# Mutational analysis of a minibinder against a DHHA1 domain-containing protein

The target was a DHHA1 domain-containing protein from Candidatus Nanohaloarchaea, possibly a single domain of it. Its binding site combined several strands with neighboring helices and loops.

Target sequence: MQDEFNEVMDNYENEREIDREKMIIFFELESDFNITSSISTNMSTKTPDWIHLVIQKDEEANISARCQSGRVDLGKLMRKALPEEAVENGAEAGGHAKAAGASMDIEYLDEFKDNFTEIVD

Starting 66-residue minibinder: RILHFPEDWERYGELHDAFLRDPGSITPDDVEFMKFAVRNLGESKAFQNAFDPLEFAAVVRFLEAN

Here is the predicted structure of the unmutated complex.
Amino acid sequence: MQDEFNEVMDNYENEREIDREKMIIFFELESDFNITSSISTNMSTKTPDWIHLVIQKDEEANISARCQSGRVDLGKLMRKALPEEAVENGAEAGGHAKAAGASMDIEYLDEFKDNFTEIVD
Amino acid sequence: RILHFPEDWERYGELHDAFLRDPGSITPDDVEFMKFAVRNLGESKAFQNAFDPLEFAAVVRFLEAN
Repeated sequence: MQDEFNEVMDNYENEREIDREKMIIFFELESDFNITSSISTNMSTKTPDWIHLVIQKDEEANISARCQSGRVDLGKLMRKALPEEAVENGAEAGGHAKAAGASMDIEYLDEFKDNFTEIVD
Repeated sequence: RILHFPEDWERYGELHDAFLRDPGSITPDDVEFMKFAVRNLGESKAFQNAFDPLEFAAVVRFLEAN
């Protein structure tokens, strides 16, 4: 886990996806380790106004979100971004203003990301 | 106590952060609420994704001791 965490952090700046208008950073990884929350916490402290989504992908997408300034309500945003079909198939999301989580079948991830970006002000 | 999923998750998150800043700020009523929230939400992957595993483990140990 520590070696995996360090390897992920070394590649972060080259692999992250940035929406500069909405101030959103997406970082997607494939890992068997439960490290998404640790990564999102680490990355968000340097840019507290930015929304950081760390997405661990396999058969499911497991998402950790942080926005340390609280300029948005992440819990509400994460719930609103869930596609209706994803919820019907067991997707969940929630949290509070500064930290949130979501889980969904991987096939819903792209629609979720589009929805999330659209509803962020 | 009736589970109000969005609000209870939000309140748990606020107490989780308060515990990490100052465990002494957590009242006995807060402890009972956090136990309720962990019992009802704790196996949700989405809920687990919201929290650092080491931080959550510390919260669970605190709740078990109180």

Initially, binder helix 1 lay against target R79 and the stretch from A93 to H96. Binder helix 3 met the target strands around N62, E92 and A102, and the following loop reached target S37 and S38. All structures and outcomes below are computational predictions, and none was tested experimentally. Each design mutated the best binder so far, termed the working design.

## 1. N49->D

With N49->D in place, the binder was predicted to fall far short of the starting design. In helix 3, binder N49 had hydrogen-bonded to target S37, N62, S64 and A102, whereas the mutant could not be placed reliably. Exchanging an amide donor for a negative charge may have disrupted this network. The mutation was discarded.

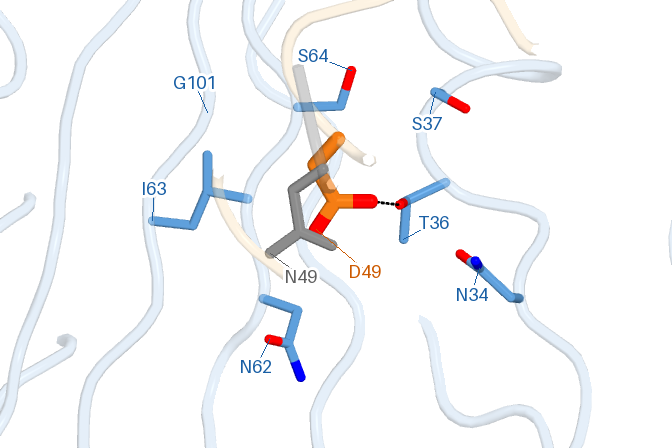
N49->D near target S37, N62 and S64, with the old side chain gray, the new one orange and target residues blue. Each close-up shows one of several predicted models, with close polar atoms joined by dashes; some don't hold up in repeat predictions, and the text doesn't count them.

## 2. E14->S + D17->E

In the model, E14->S + D17->E appeared to compromise binding and was dropped. In binder helix 1, position 14 still only grazed target H96, while E17 kept the hydrogen bond to that histidine and added packing. These contacts did not explain the decline.

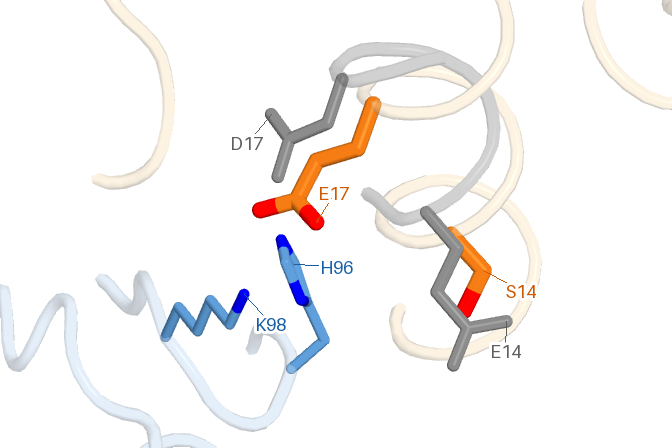
E14->S + D17->E beside target H96 and K98.

## 3. G13->Y

Computationally, the binder carrying G13->Y bound less favorably than the working design. Binder G13, in helix 1, had lightly touched target H96, and the mutant gave no dependable binding geometry. An aromatic ring may not have fitted so near the target. Glycine was retained.

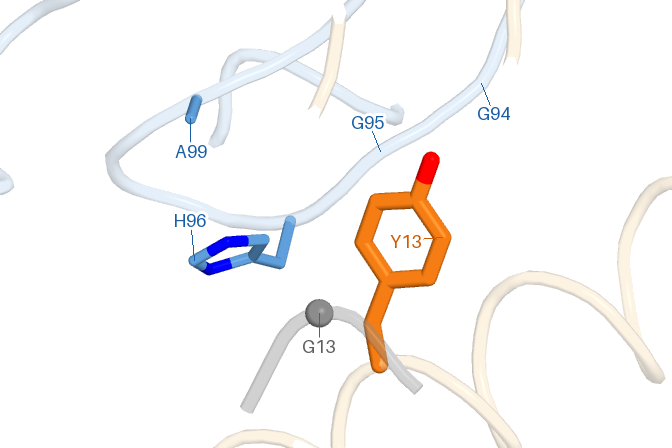
G13->Y with target G94, G95, H96 and A99.

## 4. Q48->L + A50->L

Predicted binding under Q48->L + A50->L was impaired, and the pair was rejected. In binder helix 3, position 48 made no persistent contact in either form. Binder L50 kept the backbone hydrogen bond to target R66 and extended its packing from target A100 to G95 and A99. Binder W9 lost target G95, suggesting competition for space, although neither mutation was tested alone.

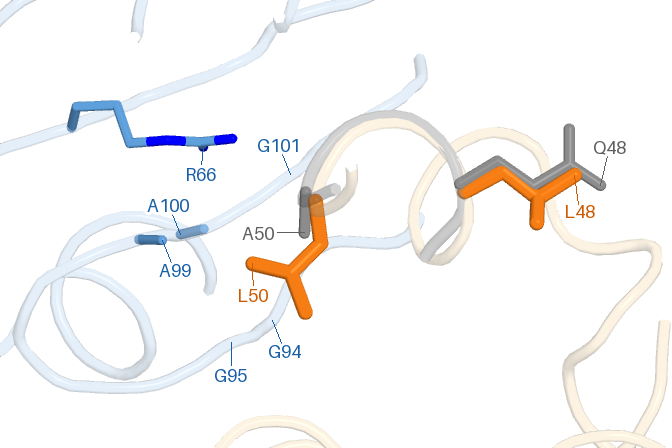
Q48->L + A50->L with target R66, G95, A99 and A100.

## 5. G13->Q + A46->R

For modelled binding, G13->Q + A46->R was very harmful, and neither was kept. Binder A46, in helix 3, had nestled against target E92 and A102, while binder G13 bordered target H96. No reliable complex emerged, perhaps because one or both long side chains lacked room.

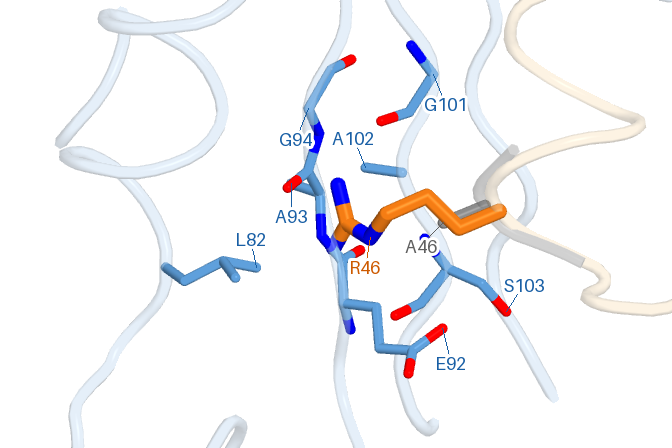
A46->R laid onto the earlier design's pose, near target E92, A93 and A102.

## 6. P6->Y + A46->R

The P6->Y + A46->R mutations sharply reduced predicted affinity and were discarded. Binder P6, in helix 1, had rested against target R79, but the mutant's placement was uncertain. The recurrence of A46->R suggested crowding near target E92 and A102, without isolating it as the cause.

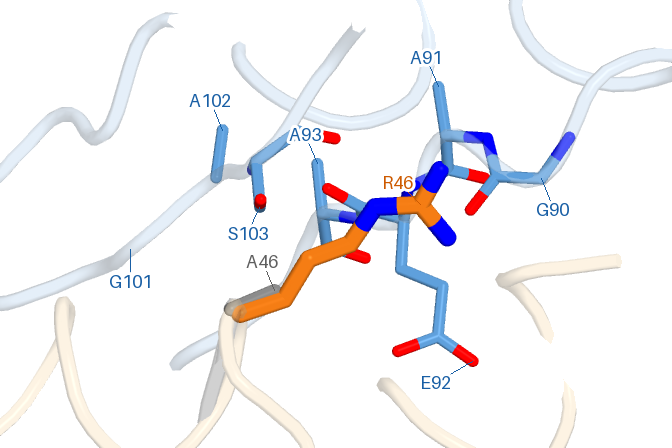
A46->R overlaid on the earlier design's pose, with target E92, A102 and S103.

## 7. S44->Y + N49->D

With S44->Y + N49->D in place, the binder was predicted to underperform the working design severely. Binder loop residue S44 had hydrogen-bonded to target E92, and the mutant had no trustworthy bound arrangement. Because N49->D alone had caused a large decline, the tyrosine's effect remained unclear. Both were dropped.

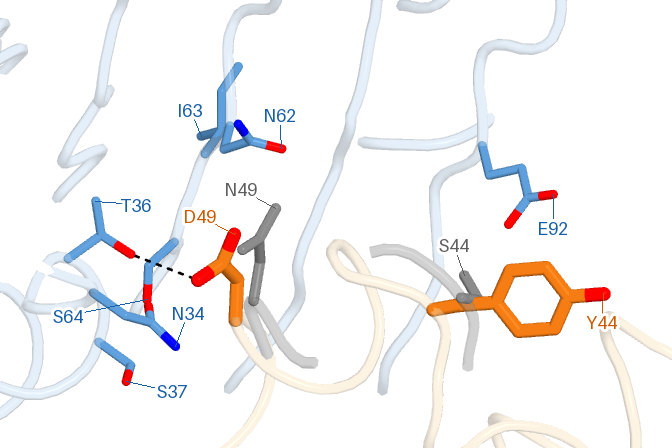
S44->Y + N49->D with target S37, N62, S64 and E92.

## 8. K45->R

In the calculations, K45->R appeared neutral. Both side chains formed a salt bridge from binder helix 3 to target E60, consistent with charge mattering more than shape here. The working design kept lysine.

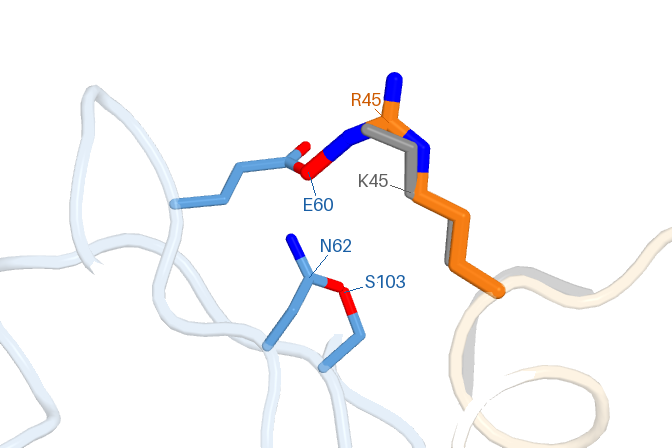
K45->R near target E60, N62 and S103.

## 9. E14->Q

Computationally, the binder carrying E14->Q bound comparably to the working design, which stayed unchanged. Either residue only brushed target H96, so the negative charge seemed to contribute little.

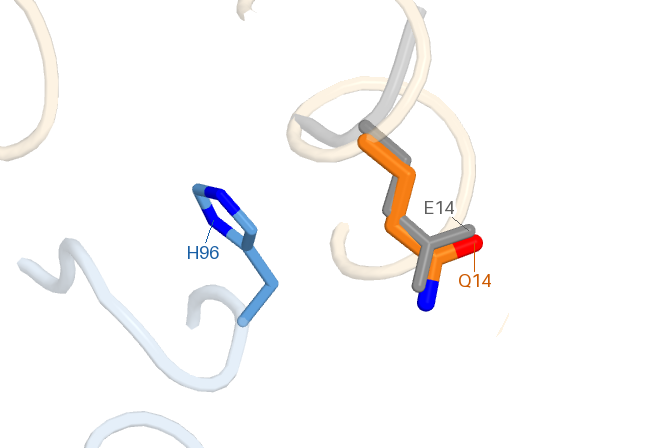
E14->Q beside target H96.

## 10. F51->Y

Predicted binding under F51->Y was improved, and this became the working design. Binder position 51, in the loop after helix 3, kept its backbone hydrogen bond to target S37. The added hydroxyl may have suited the polar surroundings of target R66 and H96, but no new side-chain contact accounted for the gain.

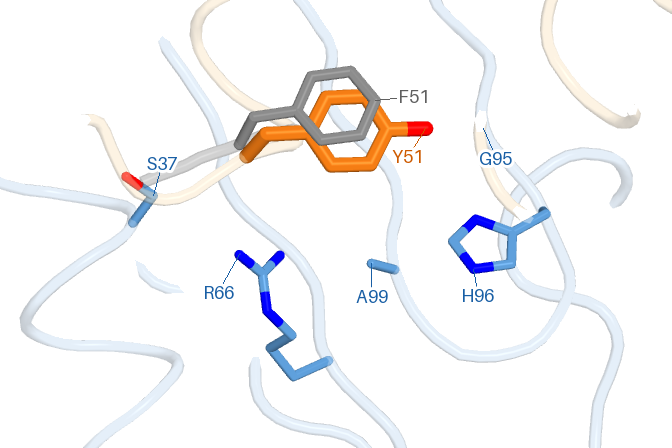
F51->Y with target S37, R66 and H96.

## 11. N49->P + D52->F

For modelled binding, N49->P + D52->F was highly detrimental and was rejected. Binder P49 kept a backbone hydrogen bond to target S64 but lost target N62 and A102. In the binder loop, F52 traded a hydrogen bond to target S38 for a backbone bond to target S37, which binder Y51 lost. Binder K45 gained contacts with target G90 through E92, suggesting a shifted interface, possibly because proline distorted helix 3.

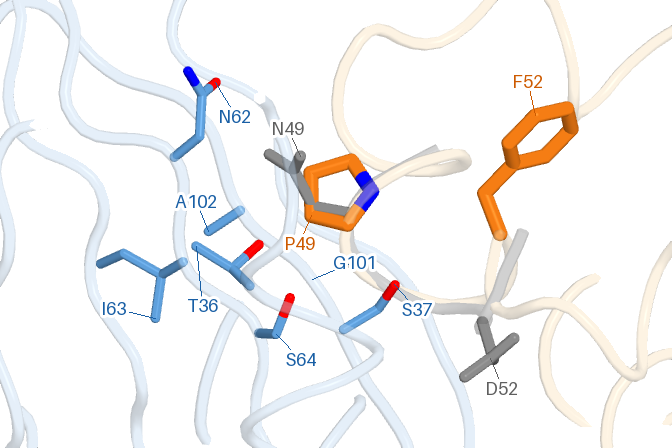
N49->P + D52->F near target S37, N62, S64 and A102.

## 12. Y51->F + P53->A

The Y51->F + P53->A mutations greatly reduced predicted affinity and were not kept. Binder position 51 lost its backbone hydrogen bond to target S37, and binder G13 lost one that it made to target H96 in the working design. Binder position 53, in helix 4, touched the target only marginally in either form. Besides reversing the earlier gain, the pair may have loosened a loop braced by proline.

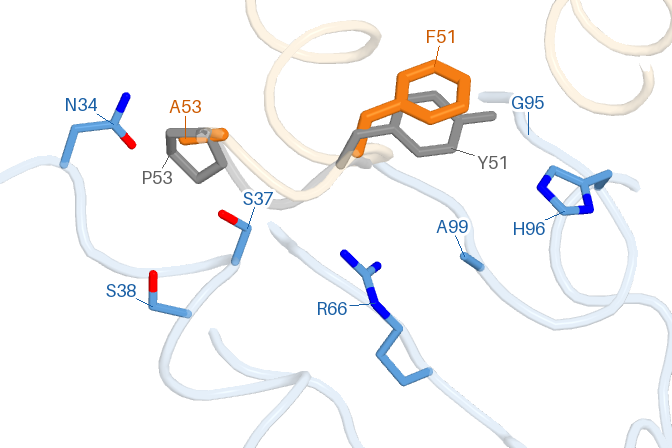
Y51->F + P53->A with target S37, S38, R66 and H96.

## 13. N49->T

With N49->T in place, the binder was predicted to match the working design. Threonine gave up the hydrogen bonds to target N62, S64 and A102, but formed one to target T36 and packed against N62 and G101. Binder D52 also gained a backbone bond to target S37. This small, neutral polar residue apparently allowed compensating contacts, but asparagine was retained.

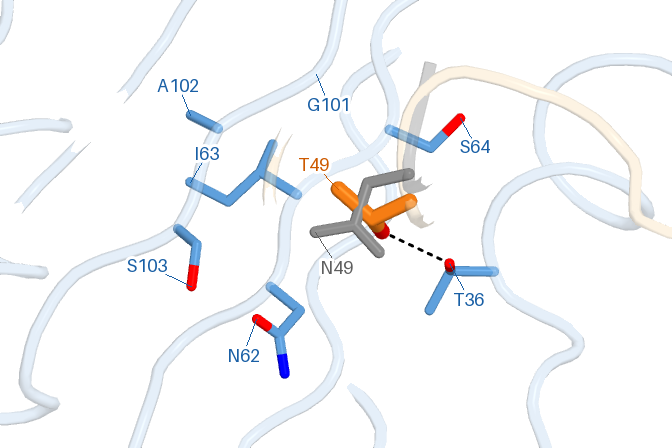
N49->T near target T36, N62 and G101.

## 14. W9->H + A46->L

In the model, W9->H + A46->L appeared to compromise binding severely and was discarded. Binder W9, in helix 1, had covered target A93, G94 and G95, whereas the mutant could not be positioned with confidence. A more polar ring at binder position 9, crowding at 46, or both could have been responsible.

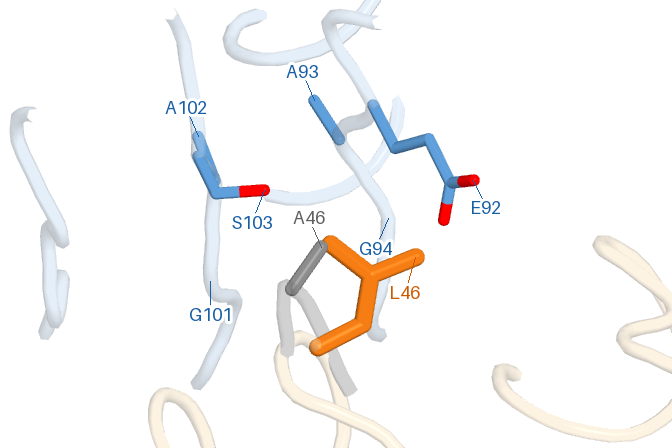
A46->L with target E92, A93 and A102.

## 15. Y51->F + A57->D

Computationally, the binder carrying Y51->F + A57->D bound less well than the working design and was set aside. Binder F51 kept the backbone bond to target S37, and binder position 57, in helix 4, had no lasting contact before or after. Losing the tyrosine hydroxyl plausibly contributed, in line with design 10.

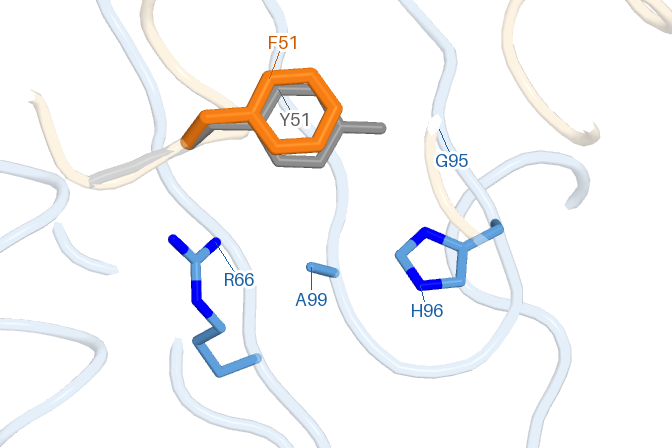
Y51->F near target R66, G95, H96 and A99.

## 16. A46->L + N49->V

Predicted binding under A46->L + N49->V was greatly impaired, and both were rejected. No dependable complex was obtained. Leucine may have crowded target E92 and A102, while valine lacked the side-chain hydrogen bonding available to asparagine or threonine. Their effects could not be separated.

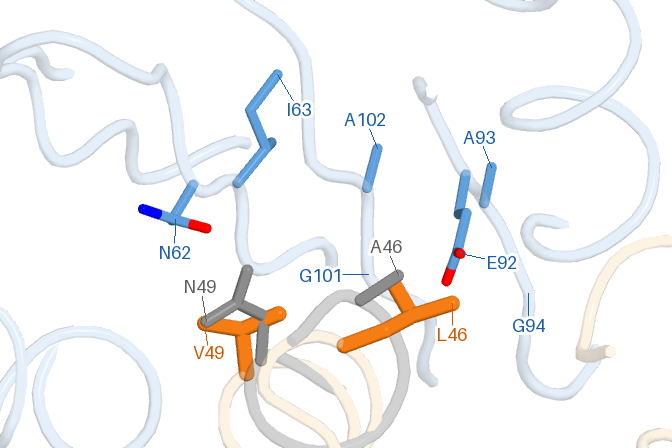
A46->L + N49->V with target N62, E92 and A102.

## 17. G13->N

For modelled binding, G13->N was very harmful, so glycine stayed. Asparagine replaced the backbone hydrogen bond to target H96 with a bond to the backbone of target G95, and packed against both. However, binder P6 lost target R79, and binder D17 lost its bond to target H96. Accommodating a side chain here probably displaced helix 1, outweighing the local gains.

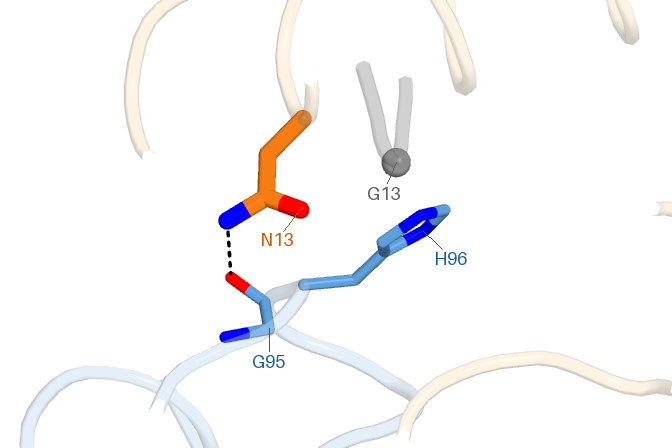
G13->N beside target G95 and H96.

## 18. S44->V

The S44->V mutation reduced predicted affinity and was dropped. The serine's hydrogen bond to target E92 gave way to a glancing contact, suggesting that this carboxylate favored a polar partner.

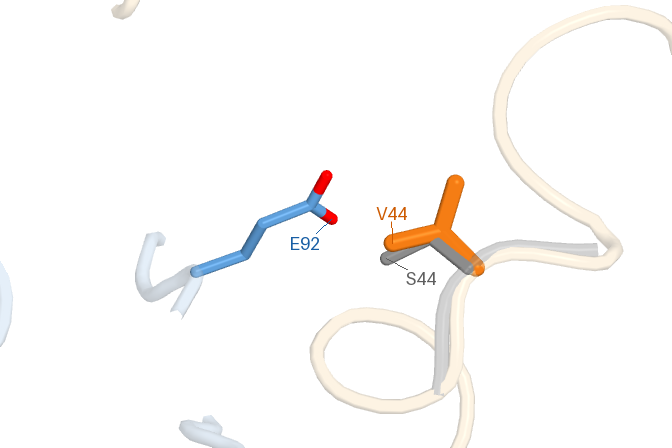
S44->V beside target E92.

## 19. P6->E + W9->F

With P6->E + W9->F in place, the binder was predicted to outbind the working design, and both were carried forward. Binder E6 maintained packing against target R79 and added a salt bridge to it. Binder F9 still covered target G94 and G95, though not A93. Binder F5 and E14 gained packing against target E92 and H96, respectively, and binder E10 formed a salt bridge with target K76. Charge pairing and a smaller ring may together have seated helix 1 better, but neither mutation was isolated.

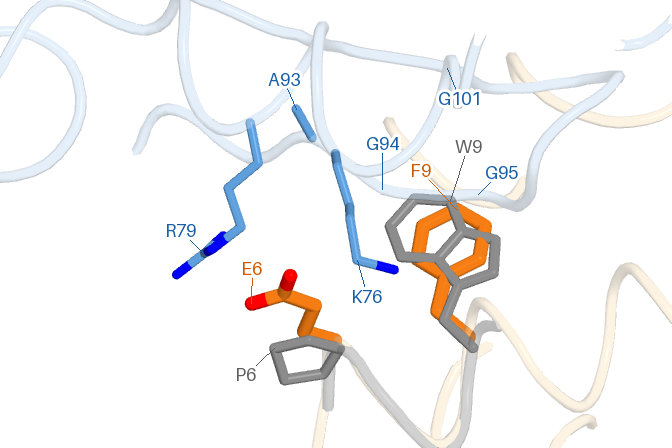
P6->E + W9->F with target K76, R79, G94 and G95.

## The best design and the target's preferences

The best design combined P6->E + W9->F + F51->Y. It was predicted to bind far better than the starting design, with a confidently modelled interface.

Final sequence: RILHFEEDFERYGELHDAFLRDPGSITPDDVEFMKFAVRNLGESKAFQNAYDPLEFAAVVRFLEAN

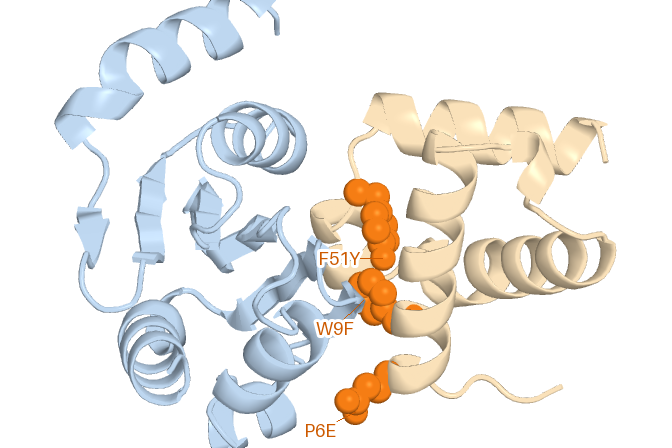
The final complex, with the target pale blue, the binder pale orange and the mutated binder side chains E6, F9 and Y51 as orange spheres.

In binder helix 1, the predictions favored acidic residues at 6 and 10 facing target R79 and K76, and phenylalanine at 9 (tested only with E6) over target G94 and G95. Binder G13 and D17 held target H96. Around helix 3, they favored serine at binder position 44 for target E92, a positive charge at 45 for target E60, a small alanine at 46, and neutral, polar asparagine or threonine at 49. Binder A50 and Y51 supplied backbone hydrogen bonds to target R66 and S37, with tyrosine preferred over phenylalanine.

Single mutations argued against tyrosine or asparagine at binder position 13, valine at 44 and aspartate at 49. The predictions also disfavored bulk at 46 or 50, proline or valine at 49, and loss of P53, although that evidence came only from paired mutations.